Mutating a nanobody against a zinc-ribbon protein

The target was a zinc-ribbon domain-containing protein from Bacillota, possibly a single domain of it: ELAKEWSANNVRKADEVLPTSSSRVKWVCPTCRGEYYAAIRDRKVGDDACPYCKNDKVLPGFNSLKVRQPELVEREWCYPENILIGVYPDQILESYPGQAWWKCPTCKRKYLMSVKDRLMKQKRGHVACPQCRGRRRVRSFWV

The starting nanobody, numbered sequentially along its chain, was: QVQLQESGGGLVQPGGSLRLSCAASGTTHILYGMGWYRQAPGKERELVASIFPGGETRYAESVEGRFTISRDNVKNTLYLQMNSLKPEDTAMYYCRDFATDSWGQGTQVTVSS

Backbone model:
Amino acid sequence: ELAKEWSANNVRKADEVLPTSSSRVKWVCPTCRGEYYAAIRDRKVGDDACPYCKNDKVLPGFNSLKVRQPELVEREWCYPENILIGVYPDQILESYPGQAWWKCPTCKRKYLMSVKDRLMKQKRGHVACPQCRGRRRVRSFWV
Amino acid sequence: QVQLQESGGGLVQPGGSLRLSCAASGTTHILYGMGWYRQAPGKERELVASIFPGGETRYAESVEGRFTISRDNVKNTLYLQMNSLKPEDTAMYYCRDFATDSWGQGTQVTVSS
């Protein structure tokens, strides 16, 4: 059953190992087709083992902020500022707790907000830009 | 690099249907997250439908209930089924791969009496 998720890139074949083995081997997720390592003994039929489908780990092109929120990233992501702080939209999840620079589509001002909080504002229909809300100051990037 | 080619556009009467196709070729990143956009003359390009890994779909309010996005991962092809077409659906339609930011050349949809 689990042999269908066995990666062809493993040195050993699925029928060459015991199901109780502690060896970590490469698996292929049937949903996202991403490859990941897990111990044979830790896998069971129907388990939730894929770290990408669980959103525990980013798979670029699958579950990243860029892919899951393409319009938000295109309209509001401040690439120059975010490159300077090392935050890339295809390298982080929607749940990323770190801060990023955003550009307000209304007032055009840039503001700092965690990715997680920015998406919570979108989900709840709240205005995210602190200047448009009039509630708090944000650090701005001046060119 | 992913290369995208749209087809299936054309002239149709109001209330009619069209099915757009977007054939993908190229690199190893196949059809994880994709969307259909449209652009009418003098307007900004807008996202009308998207599909994500696991099959989740999202639609613009203007097309919800009328348009259905789907894909065939064996053929590496994205589809947009457009039913109950209205004159305001007239636009150039583009597919986009979100991972690579690749765009197709577009296919024209014209809804006119």

All structures and binding effects described here were predicted, and none was measured.

The first variant was Y32I/F52H. In the binder's CDR1 loop, Tyr32 had hydrogen-bonded to the backbone of target Cys32 and rested against target Gly61 and Phe62, while Phe52 in CDR2 had leaned on target Arg68. Predicted binding was reduced relative to the starting design. The variant could not be placed reliably, perhaps because both replacements offered less nonpolar surface.

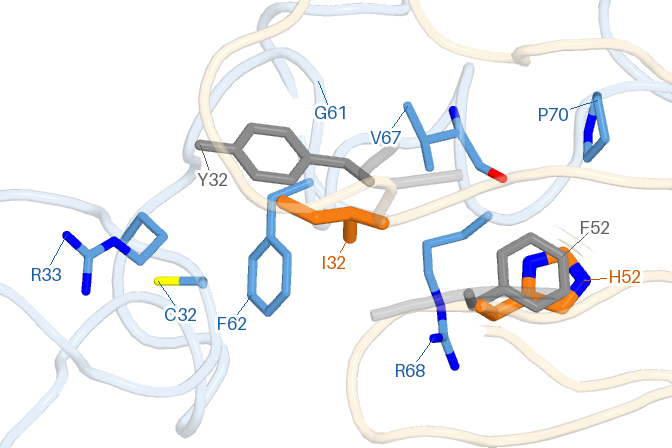
Y32I/F52H is shown near target Cys32, Phe62 and Arg68, with old side chains gray, new ones orange and target residues blue. Dashes in these pictures mark polar contacts in a single prediction; some don't hold up in repeat predictions, and the text doesn't count them.

G54N/D101S changed binder Gly54 in CDR2, which had no regular partner, and Asp101 in CDR3, which grazed target Lys66. The pair was predicted to be damaging. No dependable binding geometry emerged, and the sparse original contacts did not explain why.

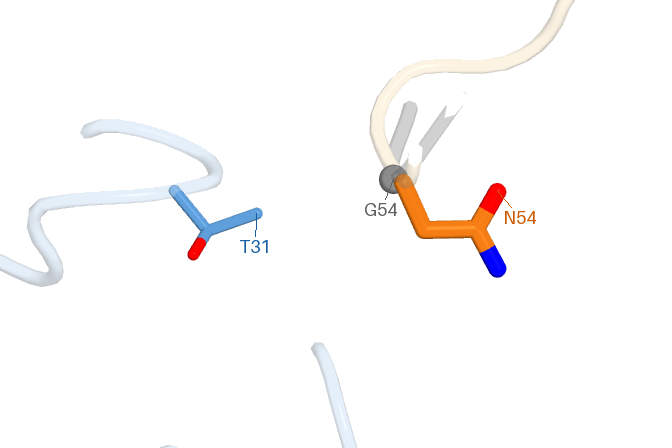
G54N is shown beside target Thr31.

In F52L/R96M, the binder exchanged the ring lying on target Arg68 and the CDR3 arginine that formed a salt bridge with target Glu74. Predicted affinity was lower. The new contacts were uncertain, but methionine cannot form a salt bridge and leucine lacks a flat aromatic face, so either loss may have mattered.

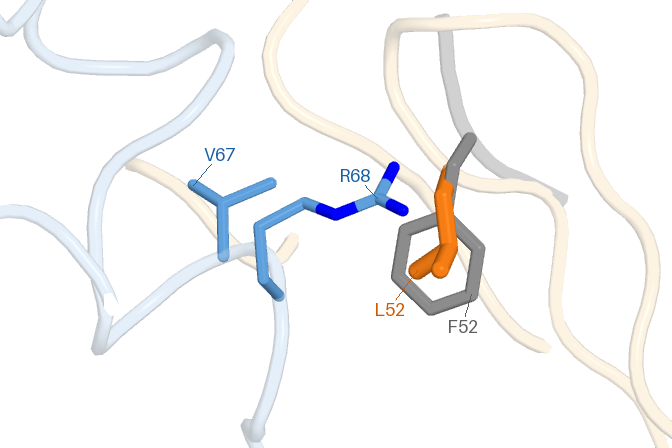
F52L is overlaid on the starting pose, near target Val67 and Arg68.

P53L/F98V altered two hydrophobic contacts, CDR2 Pro53 against target Phe62 and CDR3 Phe98 against target Val67 and Pro70. The predicted effect was negative. The model gave no trustworthy arrangement; leucine may have been too bulky for its site, or valine too short to replace a ring.

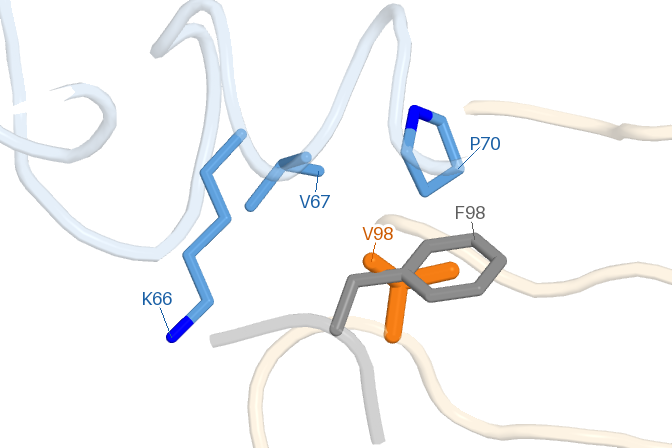
F98V is shown with target Lys66, Val67 and Pro70.

R96Y changed only the binder arginine paired with target Glu74. This mutation was predicted to be damaging. Tyrosine's contacts could not be established, but with target Glu71 also nearby, this acidic patch probably preferred a positive charge to a neutral ring.

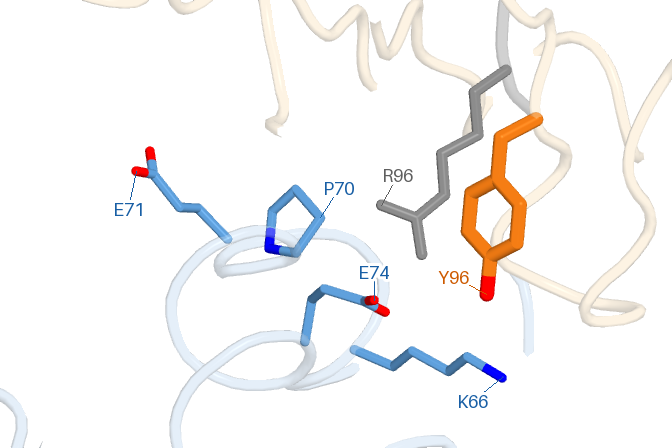
R96Y is shown among target Lys66, Pro70, Glu71 and Glu74.

Next came Y32D/F98W, replacing the binder tyrosine at target Cys32, Gly61 and Phe62 and the phenylalanine at target Val67 and Pro70. Predicted binding was reduced, and the nanobody's position was uncertain. Burying aspartate against a nonpolar surface could have been costly, as could fitting in the larger tryptophan.

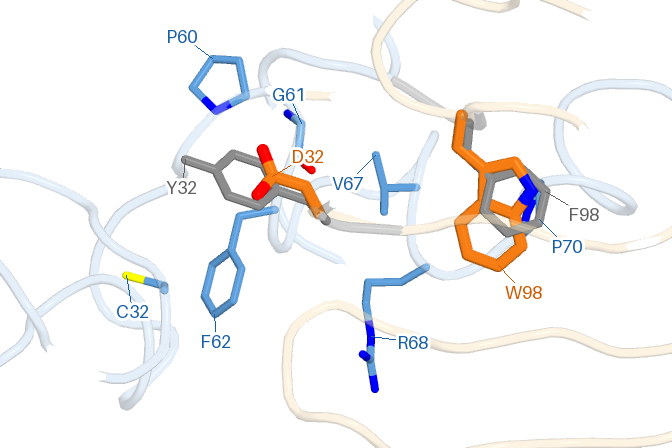
Y32D/F98W is superimposed on the starting pose, near target Cys32, Phe62, Val67 and Pro70.

F52W/G54N enlarged the binder ring on target Arg68 and gave a side chain to Gly54, which lacked a lasting contact. Predicted affinity was lower, so the starting design remained the running best. There was no reliable complex to inspect. Both variants carrying Asn54 had now fared worse, although neither isolated it.

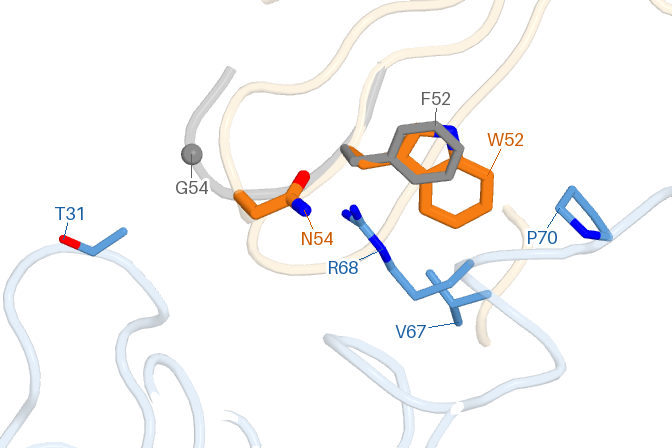
F52W/G54N is laid onto the starting pose, with target Thr31, Val67, Arg68 and Pro70.

I30P/Y32F lay within CDR1, where Ile30 had made no consistent contact and Tyr32 had touched target Gly61 and Phe62 and hydrogen-bonded to the target Cys32 backbone. Predicted binding was greatly improved, and this became the running best. Binder Pro30 now met target Arg33, and Phe32 nestled against target Cys32 and Phe62. The hydrogen bond was gone, as was the contact between binder Phe98 and target Val67. Proline may have stiffened the loop while adding a contact, and phenylalanine may have avoided burying a hydroxyl, but the credit could not be divided.

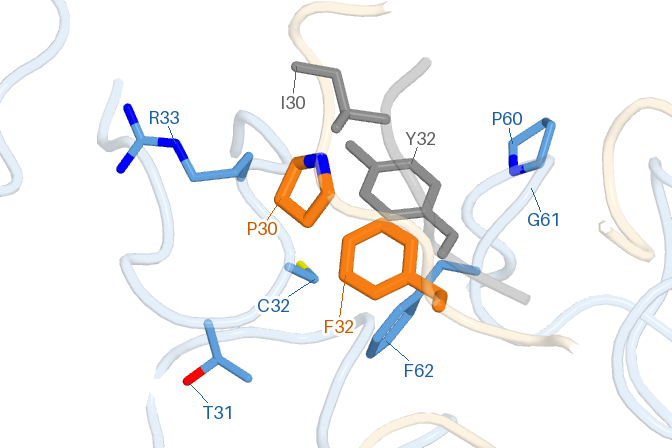
I30P/Y32F is shown against target Cys32, Arg33, Gly61 and Phe62.

On that background, H29S/P53A replaced CDR1 His29, which had no steady partner, and CDR2 Pro53, which touched target Phe62. The predicted effect was positive, and both mutations were carried forward. Binder Ser29 likewise found no partner, and Ala53 still touched target Phe62. The contacts therefore did not explain the gain, though the loops may have settled more comfortably.

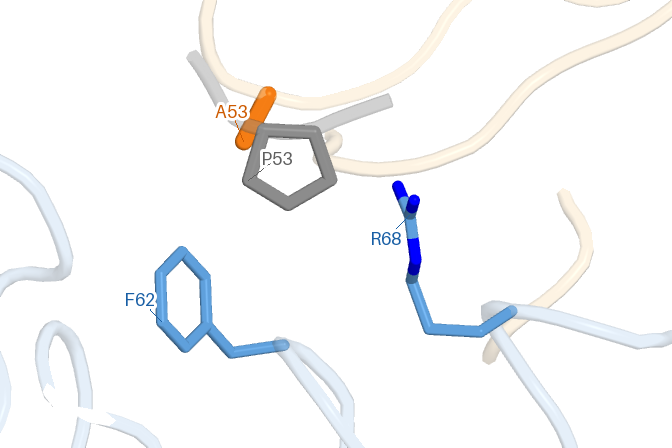
P53A is shown near target Phe62 and Arg68.

R58Y replaced a CDR2 arginine that hydrogen-bonded to the backbone of target Arg68 while sitting close to that residue's positive charge. Predicted affinity was much lower than for the running best, and the model no longer settled on a binding mode. The backbone hydrogen bond may have been worth more than relief from charge repulsion, or the ring may have fitted poorly.

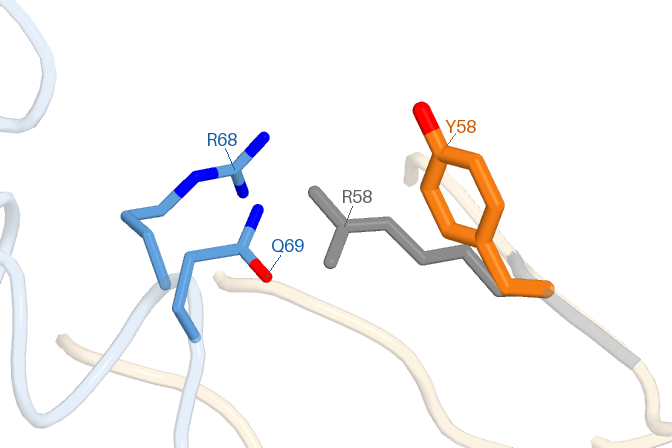
R58Y is overlaid on the earlier pose, beside target Arg68 and Gln69.

P30I/F32Y restored the original binder residues where proline had touched target Arg33 and phenylalanine had touched target Cys32 and Phe62. The reversal was predicted to be damaging and was not kept. Binder Tyr32 retained that packing and regained its hydrogen bond to the target Cys32 backbone, whereas Ile30 held no stable contact. The recovered bond apparently did not repay the loss of proline, the burial of a hydroxyl, or both.

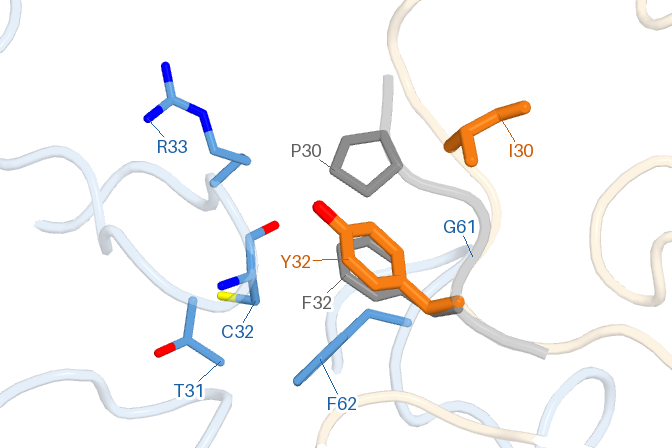
P30I/F32Y is shown with target Cys32, Arg33, Gly61 and Phe62.

G33F/F52L changed CDR1 Gly33, which just brushed target Val67, along with the binder ring on target Arg68. Predicted binding was sharply reduced. No convincing placement was found. A phenyl ring may have overfilled the space left by glycine, although Leu52 could also have been responsible.

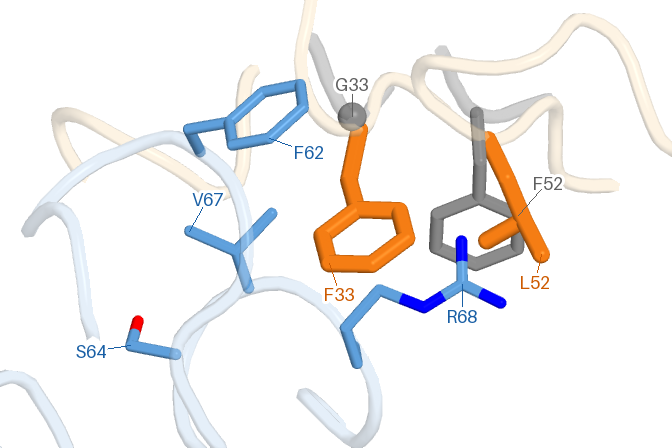
G33F/F52L is superimposed on the earlier pose, near target Phe62, Ser64, Val67 and Arg68.

G54K put lysine at the CDR2 glycine that had no persistent contact with the target. It was predicted to be advantageous and joined the running best. Binder Lys54 lay against target Thr31, suggesting that its long, flexible side chain reached surface that glycine could not. Attraction to nearby target Asp47 was conceivable, but no salt bridge was seen.

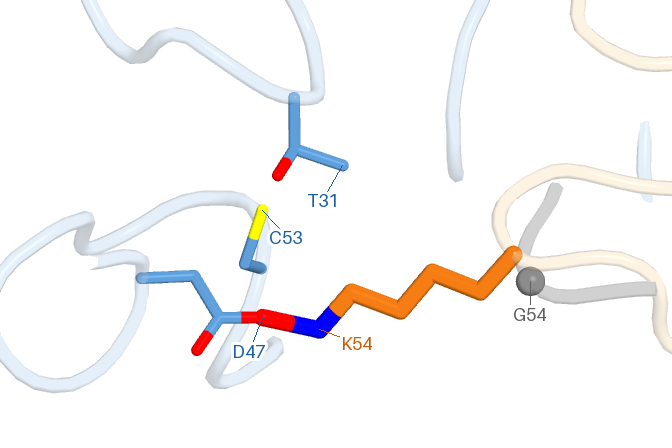
G54K is shown near target Thr31, Asp47 and Cys53.

F32I/F52L exchanged two binder rings for branched side chains, one on target Cys32 and Phe62 and the other on target Arg68. The predicted effect was strongly negative. The new contacts could not be assigned, but since both replacements were hydrophobic, shape or aromatic character probably mattered at one or both sites.

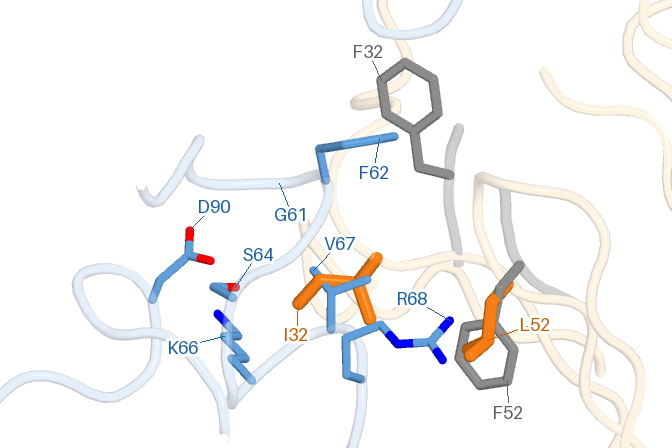
F32I/F52L is laid onto the earlier pose, with target Gly61, Phe62, Val67 and Arg68.

A99I concerned a CDR3 alanine that sat against target Gly61 and made a backbone hydrogen bond with target Lys66. Predicted affinity was far lower, and the binding geometry became unreliable. Because a glycine lets its neighbors approach closely, there was probably little room for a branched side chain.

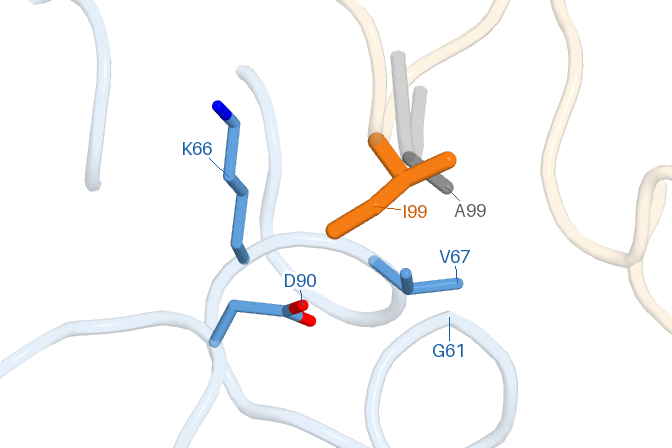
A99I is shown among target Gly61, Lys66, Val67 and Asp90.

A53L lengthened the CDR2 side chain resting on target Phe62. The mutation was predicted to be highly damaging. Binder Leu53 touched both target Phe62 and Thr31, but binder Lys54 lost its own contact with Thr31. Leucine seemed to have crowded its neighbor, so gaining a contact at one position did not help the interface as a whole.

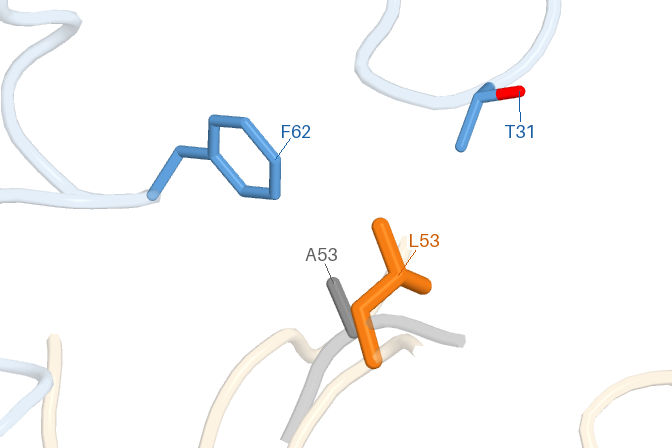
A53L is shown beside target Thr31 and Phe62.

The best design overall carried H29S/I30P/Y32F/P53A/G54K. Its interface was modelled with confidence, and its predicted binding was greatly improved over the start. Its sequence was: QVQLQESGGGLVQPGGSLRLSCAASGTTSPLFGMGWYRQAPGKERELVASIFAKGETRYAESVEGRFTISRDNVKNTLYLQMNSLKPEDTAMYYCRDFATDSWGQGTQVTVSS

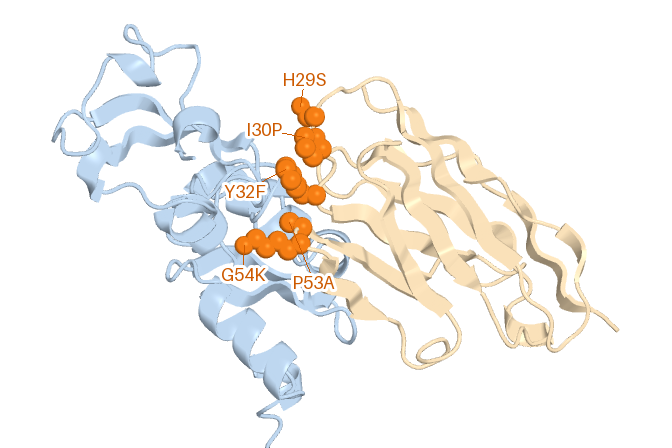
The whole final complex is shown with the target pale blue, the binder pale orange and the side chains that differ from the start as orange spheres.

So what did this target want from a binder? Around target Thr31, Cys32, Arg33 and Phe62, the predictions favored close packing by side chains of suitable size: binder Pro30 together with Phe32, a small alanine at 53 and a long lysine at 54. Against target Gly61, they favored keeping binder position 99 small. They also supported retaining binder Phe52 on target Arg68 and Phe98 on target Pro70, although neither was ever mutated alone.

Along the target's helical stretch, the favored design relied heavily on charges and hydrogen bonds. Binder Arg96 formed salt bridges with target Glu71 and Glu74, and binder Arg58 held the backbone of target Arg68 despite their like charges. Binder Asp101 paired with target Lys66. Other modelled contacts went untested: binder Glu56 with target Arg68, framework Glu44 with target Arg75, and framework Tyr37 and Leu47 with target Glu71.

The predictions argued most clearly against bulky side chains at binder positions 53 and 99, and against trading either Arg58 or Arg96 for tyrosine. Less directly, through paired mutations, they discouraged removing the ring at binder position 32, replacing the phenylalanines at 52 and 98, or putting a large residue at 33.